Sequence edits to a three-helix minibinder against a DUF5991 domain-containing protein

The target is a DUF5991 domain-containing protein from *Tenacibaculum finnmarkense*, and the binder is a minibinder of 64 residues. The structures described here are computed models, and each outcome is a predicted ranking, not a measured affinity.

Target sequence: MELDYDPILNAQDVDSRWVNDIKFKKDLVEDNVYHVSYTNGAFFLRITMVKNIDGISKINDIDDVSKMFLKTNKIETNENLFQNFWVNKFSYKTRPFRVDSVSNISIYYNINIKKDSVFFSGQGYKTNFYDLCYAKENKDTLNIFYKKTIEGTDYNKSDNPIAKIFKKDNKYFVISSAIKDVPVLLTKE

Starting design: SVSKKEREDGYLLVRQIMKMVVEIGLKDELDKVAEKMAKILKKILGFSDKEAEKAVKRALKEFQ

In its modelled pose, the starting design meets the target mainly through its first two helices. On helix 1, binder Asp9 hydrogen-bonds to target Trp18, while Leu12, Gln16, Ile17, Met20 and Ile24 line up against target Ser16, Ile22, Val36, Phe24 and Tyr34. Leu26, in the loop that follows, rests on target Met49, Ser57 and Ile59. Helix 2 combines charge with apolar contact: binder Glu29 and Lys36 form salt bridges with target Lys58 and Asp61, and Met37 and Ile40 cover target Leu45 and Ile62. Each candidate below is compared with the working design, meaning the best design so far.

Introduced into this binder, E8T is predicted to be an improvement for binding. Position 8 lies near the start of helix 1, where Glu8 has no steady contact with the target, and Thr8 has none either. The contacts therefore do not explain the gain. The edit exchanges a negative charge for a small, neutral polar side chain, and Thr8 is carried forward into the working design.

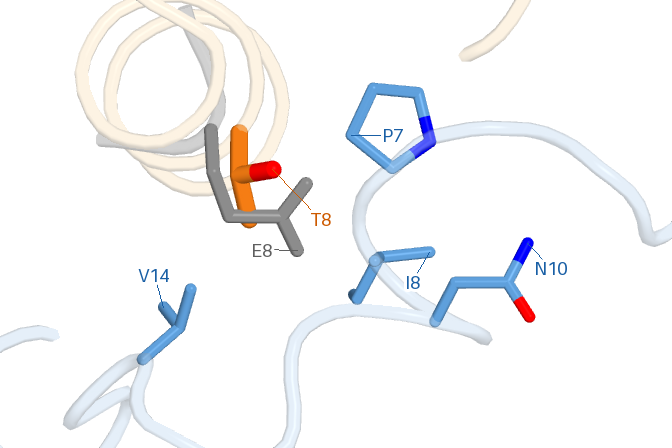
Close-up of E8T, with the old side chain in gray, the new one in orange and target residues Pro7, Ile8, Asn10 and Val14 in blue. Throughout, dashed lines are the polar contacts of just the one model drawn; the discussion ignores those that don't recur across predictions.

The M20F variant shows much improved predicted binding to the target. Met20, on helix 1, lies against target Ile22 and Phe24; Phe20 keeps Phe24 and adds target Tyr34 and Ile47. The likely reason is that a large aromatic side chain suits this apolar, partly aromatic patch. The pose also shifts: binder Gln16 gains a hydrogen bond to the backbone of target Val19, whereas Leu12 leaves target Ser16 and Leu13 leaves target Trp18. Phe20 joins the working design.

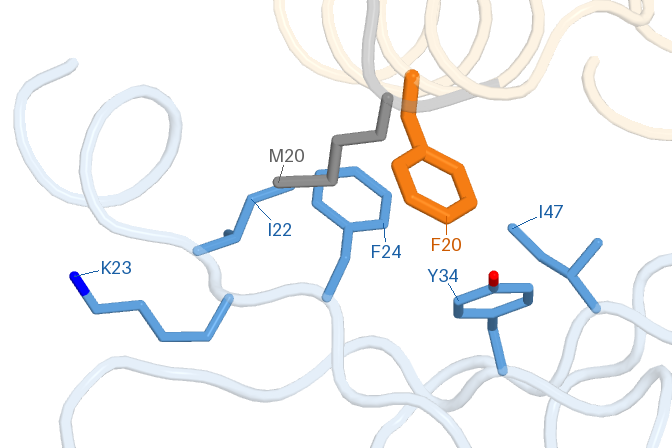
Close-up of M20F, with target residues Ile22, Lys23, Phe24, Tyr34 and Ile47.

With L13K, the binder likely ranks far below the working design. Leu13, on helix 1, sits against target Phe44 in the working design. With Lys13 the model is not confident about how the binder docks, so no new contacts can be read from it. A reasonable inference is that a charged side chain is a poor replacement for an apolar one beside Phe44. Leu13 stays.

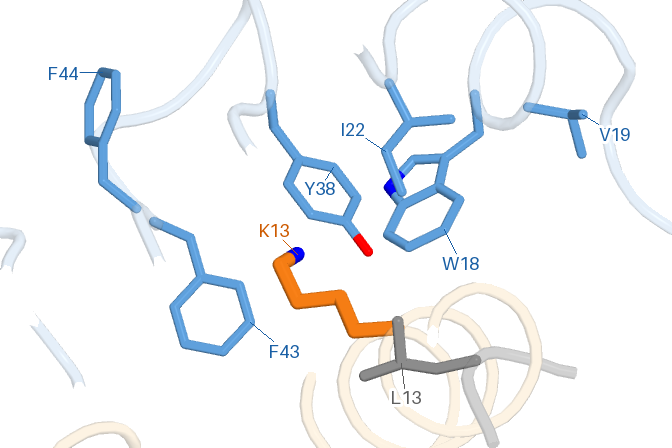
Close-up of L13K, with target residues Trp18, Val19, Ile22, Tyr38, Phe43 and Phe44.

Introduced together, T8E/K36L/I44M are predicted to be a neutral change for binding. Thr8 makes only faint contact with target Ala11 and Ser16, and Glu8 makes nothing steady. On helix 2, Leu36 gives up the salt bridge of Lys36 with target Asp61 but still rests on Asp61 and Ile62. Met44, also on helix 2, keeps the contact of Ile44 with target Asp64 and adds Phe44 and Leu70. Elsewhere, binder Lys32 loses its hydrogen bond to the backbone of target Ile59. Gains and losses may offset one another, but the three edits cannot be separated here, and none is carried forward.

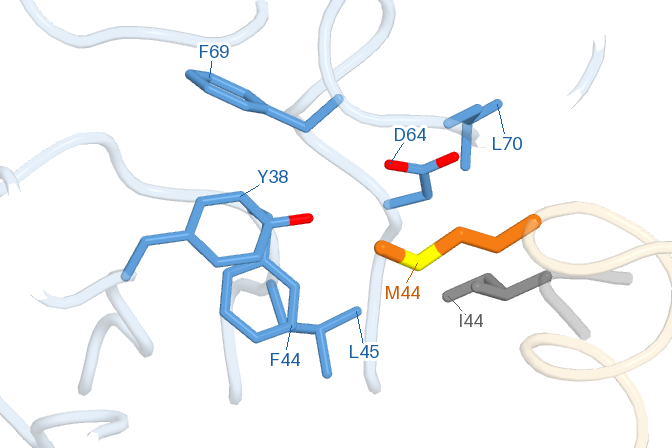
Close-up of I44M, with target residues Tyr38, Phe44, Leu45, Asp64, Phe69 and Leu70.

The K5L/M37H/R58K variant shows much reduced predicted binding to the target. On helix 1, Lys5 only grazes target Asp15 and Trp18, whereas Leu5 settles against Trp18. On helix 2, Met37 sits firmly on target Leu45 and Ile62, but His37 makes only slight contact with them. On helix 3, Arg58 has no steady contact and Lys58 just reaches target Leu9 and Asn10. The weakened contact at position 37 is a plausible contributor, since His is more polar than Met, but the edits were not tested apart. The working design is unchanged.

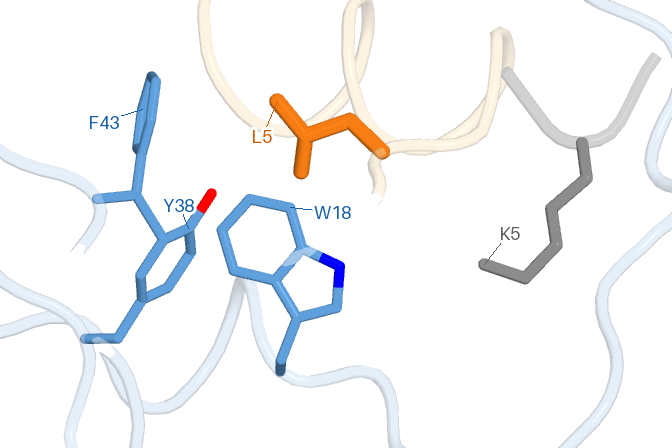
Close-up of K5L, the old binder laid onto the new pose, with target residues Trp18, Tyr38 and Phe43.

With L12R, the binder likely ranks below the working design. Leu12, on helix 1, lies against target Val19, and Arg12 still does so; the listed contacts alone do not account for the drop. One inference is that a charged side chain gains less than Leu from an apolar neighbour such as Val19. Leu12 is retained.

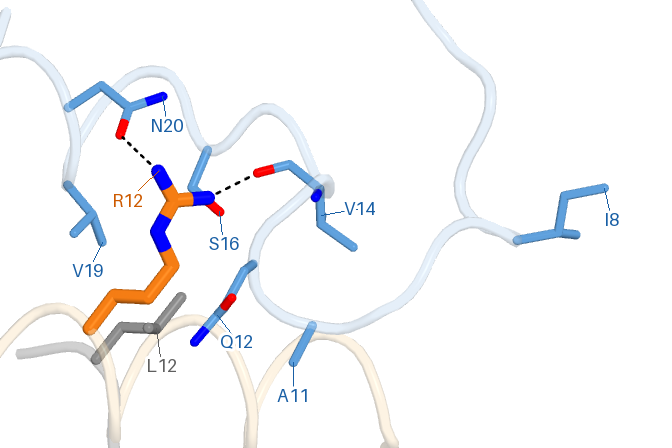
Close-up of L12R, with target residues Ile8, Ala11, Gln12, Val14, Ser16, Val19 and Asn20.

Introduced into this binder, E29I/K32R/K36Q is predicted to be a severe setback for binding. All three positions are on helix 2. In the working design, Glu29 forms a salt bridge with target Lys58 and hydrogen-bonds to the backbone of target Ile59; Lys32 also hydrogen-bonds to that backbone, and Lys36 pairs with target Asp61. The model finds no dependable pose for the variant, so its own contacts cannot be read. Ile29 and Gln36 lack the charges needed for the two salt bridges, which may contribute, though the share of each edit is unknown. None is kept.

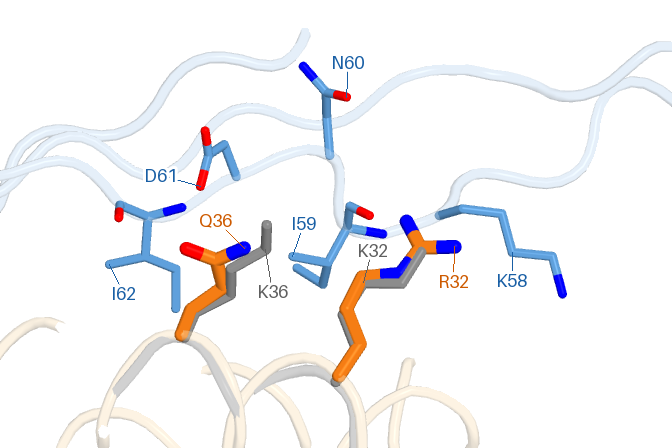
Close-up of K36Q and K32R, the variant laid onto the earlier design's pose, with target residues Lys58, Ile59, Asn60, Asp61 and Ile62.

The F20W/I44V/R58Y variant shows reduced predicted binding to the target. Trp20 keeps the contacts of Phe20 with target Phe24, Tyr34 and Ile47, and adds Met49. Val44 stays on target Asp64, as Ile44 does, and Tyr58 on helix 3 reaches target Pro7 and Ile8, where Arg58 has no steady contact. Binder Lys4 even gains a salt bridge with target Asp13, while Asp9 loses target Val19. On balance the contacts grow, so they do not explain the poorer ranking, and no single edit can be blamed. The working design keeps Phe20, Ile44 and Arg58.

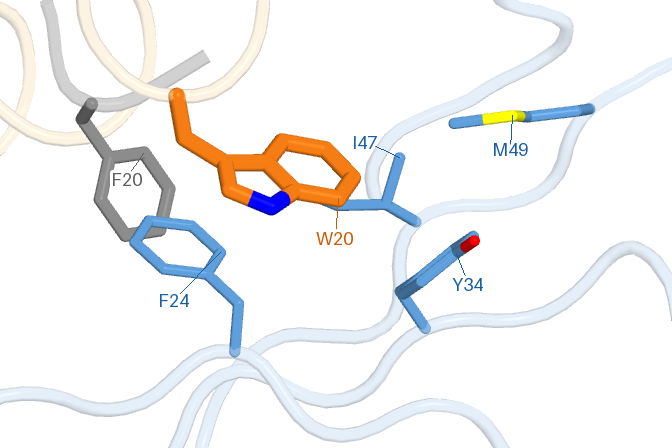
Close-up of F20W, with target residues Phe24, Tyr34, Ile47 and Met49.

With I17V/L41N/I44M, the binder likely ranks above the working design. Ile17, on helix 1, touches target Phe24 and Val36; the smaller Val17 keeps only Phe24. Position 41, on helix 2, has no steady target contact with either Leu or Asn. Met44 holds target Asp64, as Ile44 does, and adds target Phe44. That extra apolar contact may help, but the edits came together and the gain cannot be assigned to any one of them. All three enter the working design.

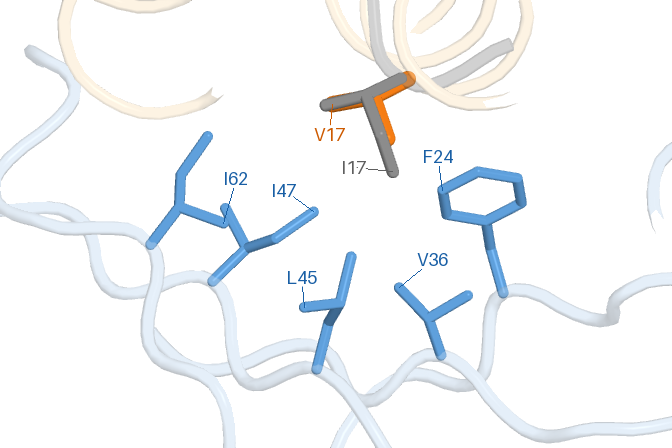
Close-up of I17V, with target residues Phe24, Val36, Leu45, Ile47 and Ile62.

Introduced into this binder, F20V is predicted to be a severe setback for binding. Phe20 spans target Phe24, Tyr34 and Ile47, while Val20 holds only Phe24. The inference is one of size: Val is apolar but too small to cover the same patch. Phe20 remains.

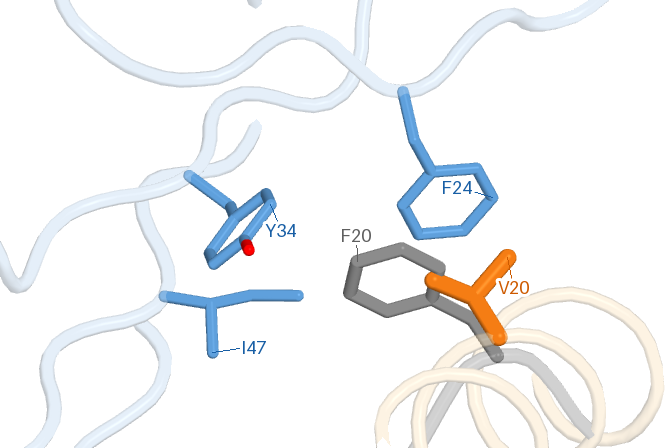
Close-up of F20V, with target residues Phe24, Tyr34 and Ile47.

The D9M variant shows reduced predicted binding to the target. Asp9, on helix 1, hydrogen-bonds to target Ser16 and Trp18 and also lies against Trp18 and Val19. Met9 keeps only the contact with Trp18, and the pose shifts. The lost hydrogen bonds, which the Met side chain cannot replace in kind, probably account for part of the drop. Asp9 is retained.

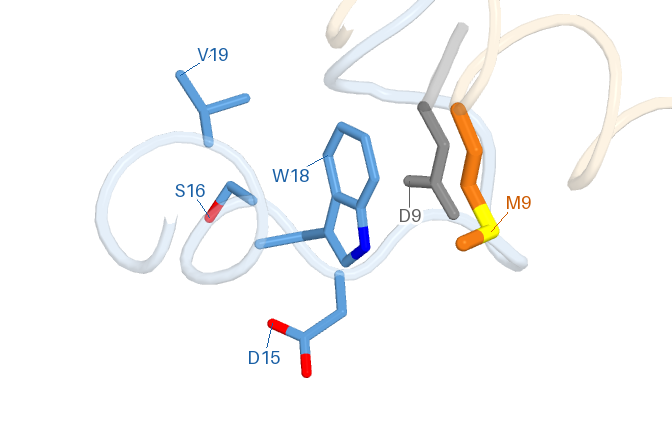
Close-up of D9M, with target residues Asp15, Ser16, Trp18 and Val19.

With T8E, the binder likely ranks alongside the working design. Thr8 only brushes target Ser16, and Glu8 has no steady contact, so little seems to be at stake at this position. The result also tempers the earlier gain from the reverse edit, which was seen before Phe20 was in place. Thr8 stays in the working design.

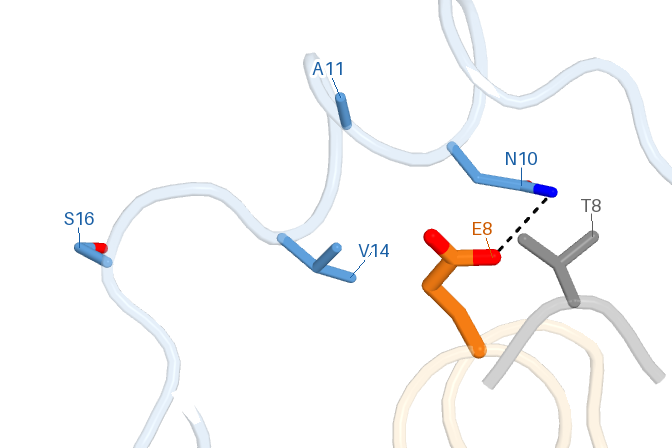
Close-up of T8E, with target residues Asn10, Ala11, Val14 and Ser16.

Introduced into this binder, K36L is predicted to be a neutral change for binding. Lys36 forms a salt bridge with target Asp61 and lies along Asp61 and Ile62; Leu36 loses the salt bridge but keeps both neighbours. Binder Lys32 loses its hydrogen bond to the backbone of target Ile59, while Val33 gains contact with Ile59. Apolar contact with Ile62 may compensate for the missing charge. The working design keeps Lys36.

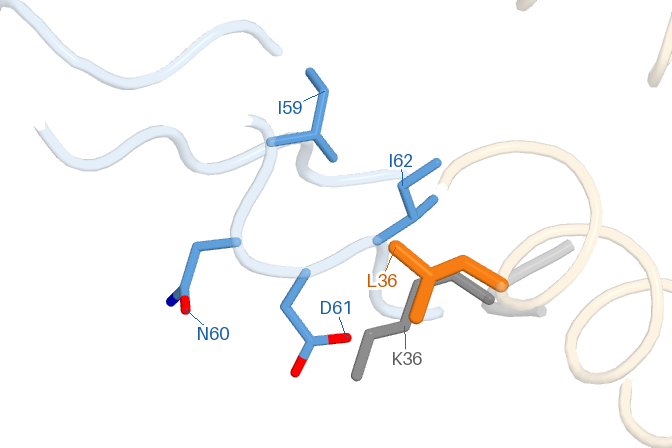
Close-up of K36L, with target residues Ile59, Asn60, Asp61 and Ile62.

The F20R variant shows much reduced predicted binding to the target. Arg20 still touches target Phe24 but loses Tyr34 and Ile47, both of which Phe20 covers. Arg is long enough to be no small side chain, so its charge is the likelier fault in this apolar patch. Phe20 is kept.

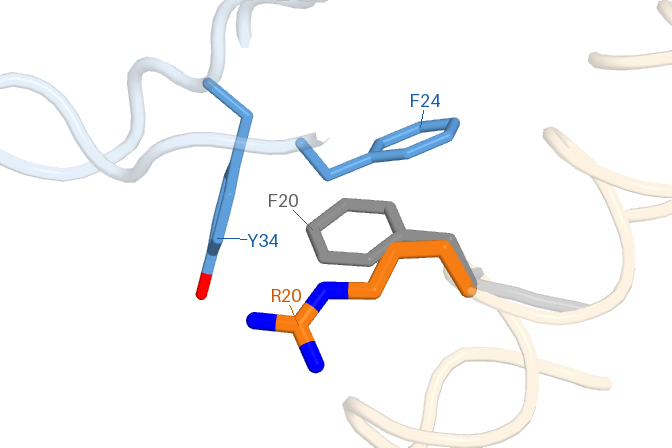
Close-up of F20R, the old binder laid onto the new pose, with target residues Phe24 and Tyr34.

With Y11W, the binder likely ranks alongside the working design. Position 11 is on helix 1, and neither Tyr11 nor Trp11 makes steady contact with the target. Exchanging one aromatic side chain for another here leaves the listed interface untouched, which fits the unchanged ranking. Tyr11 stays.

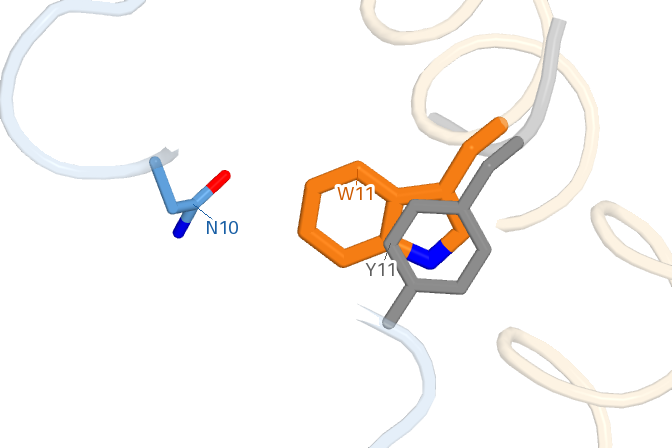
Close-up of Y11W, with target residue Asn10.

The best design overall is therefore the one carrying E8T, M20F and I17V/L41N/I44M, and it is predicted to rank far above the starting design.

Final design: SVSKKERTDGYLLVRQVMKFVVEIGLKDELDKVAEKMAKINKKMLGFSDKEAEKAVKRALKEFQ

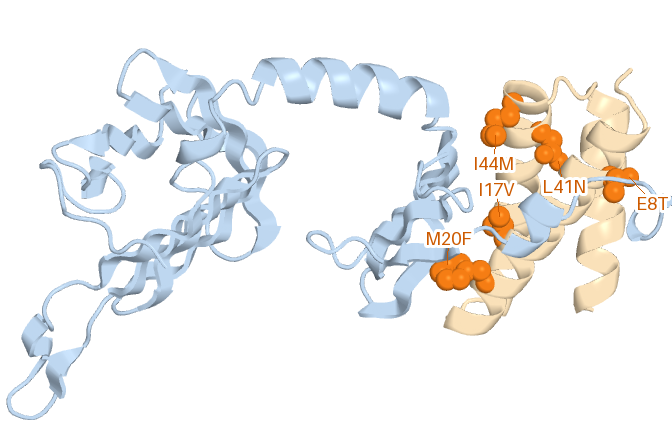
The whole final complex, with the target in pale blue, the binder in pale orange and the side chains that differ from the start as orange spheres.

Taken together, the predictions favor a binder that places a large aromatic side chain at position 20, against target Phe24, Tyr34 and Ile47. Phe is the best residue tried there: Met, Val and Arg all rank far lower, and Trp is unproven because it was tested only alongside other edits. Nearby on helix 1, the predictions favor apolar Leu at positions 12 and 13, facing target Val19 and Phe44, and disfavor a positive charge at either. Position 9 favors Asp, which can hydrogen-bond to target Ser16 and Trp18, over Met.

On helix 2, the working pattern is Glu29 and Lys32 around target Lys58 and Ile59, with apolar Met37 and Ile40 over Leu45 and Ile62. Replacing Glu29, Lys32 and Lys36 together is strongly disfavored, although Lys36 alone can become Leu at no predicted cost. His37 is best avoided, with the caution that it was tested only in company. Met44 appears in one improved and one neutral combination, so it is acceptable rather than proven, and the same doubt covers Val17 and Asn41. Positions 8 and 11 carry little of the interface, and edits there seem to matter less than keeping the apolar centre and its polar rim intact.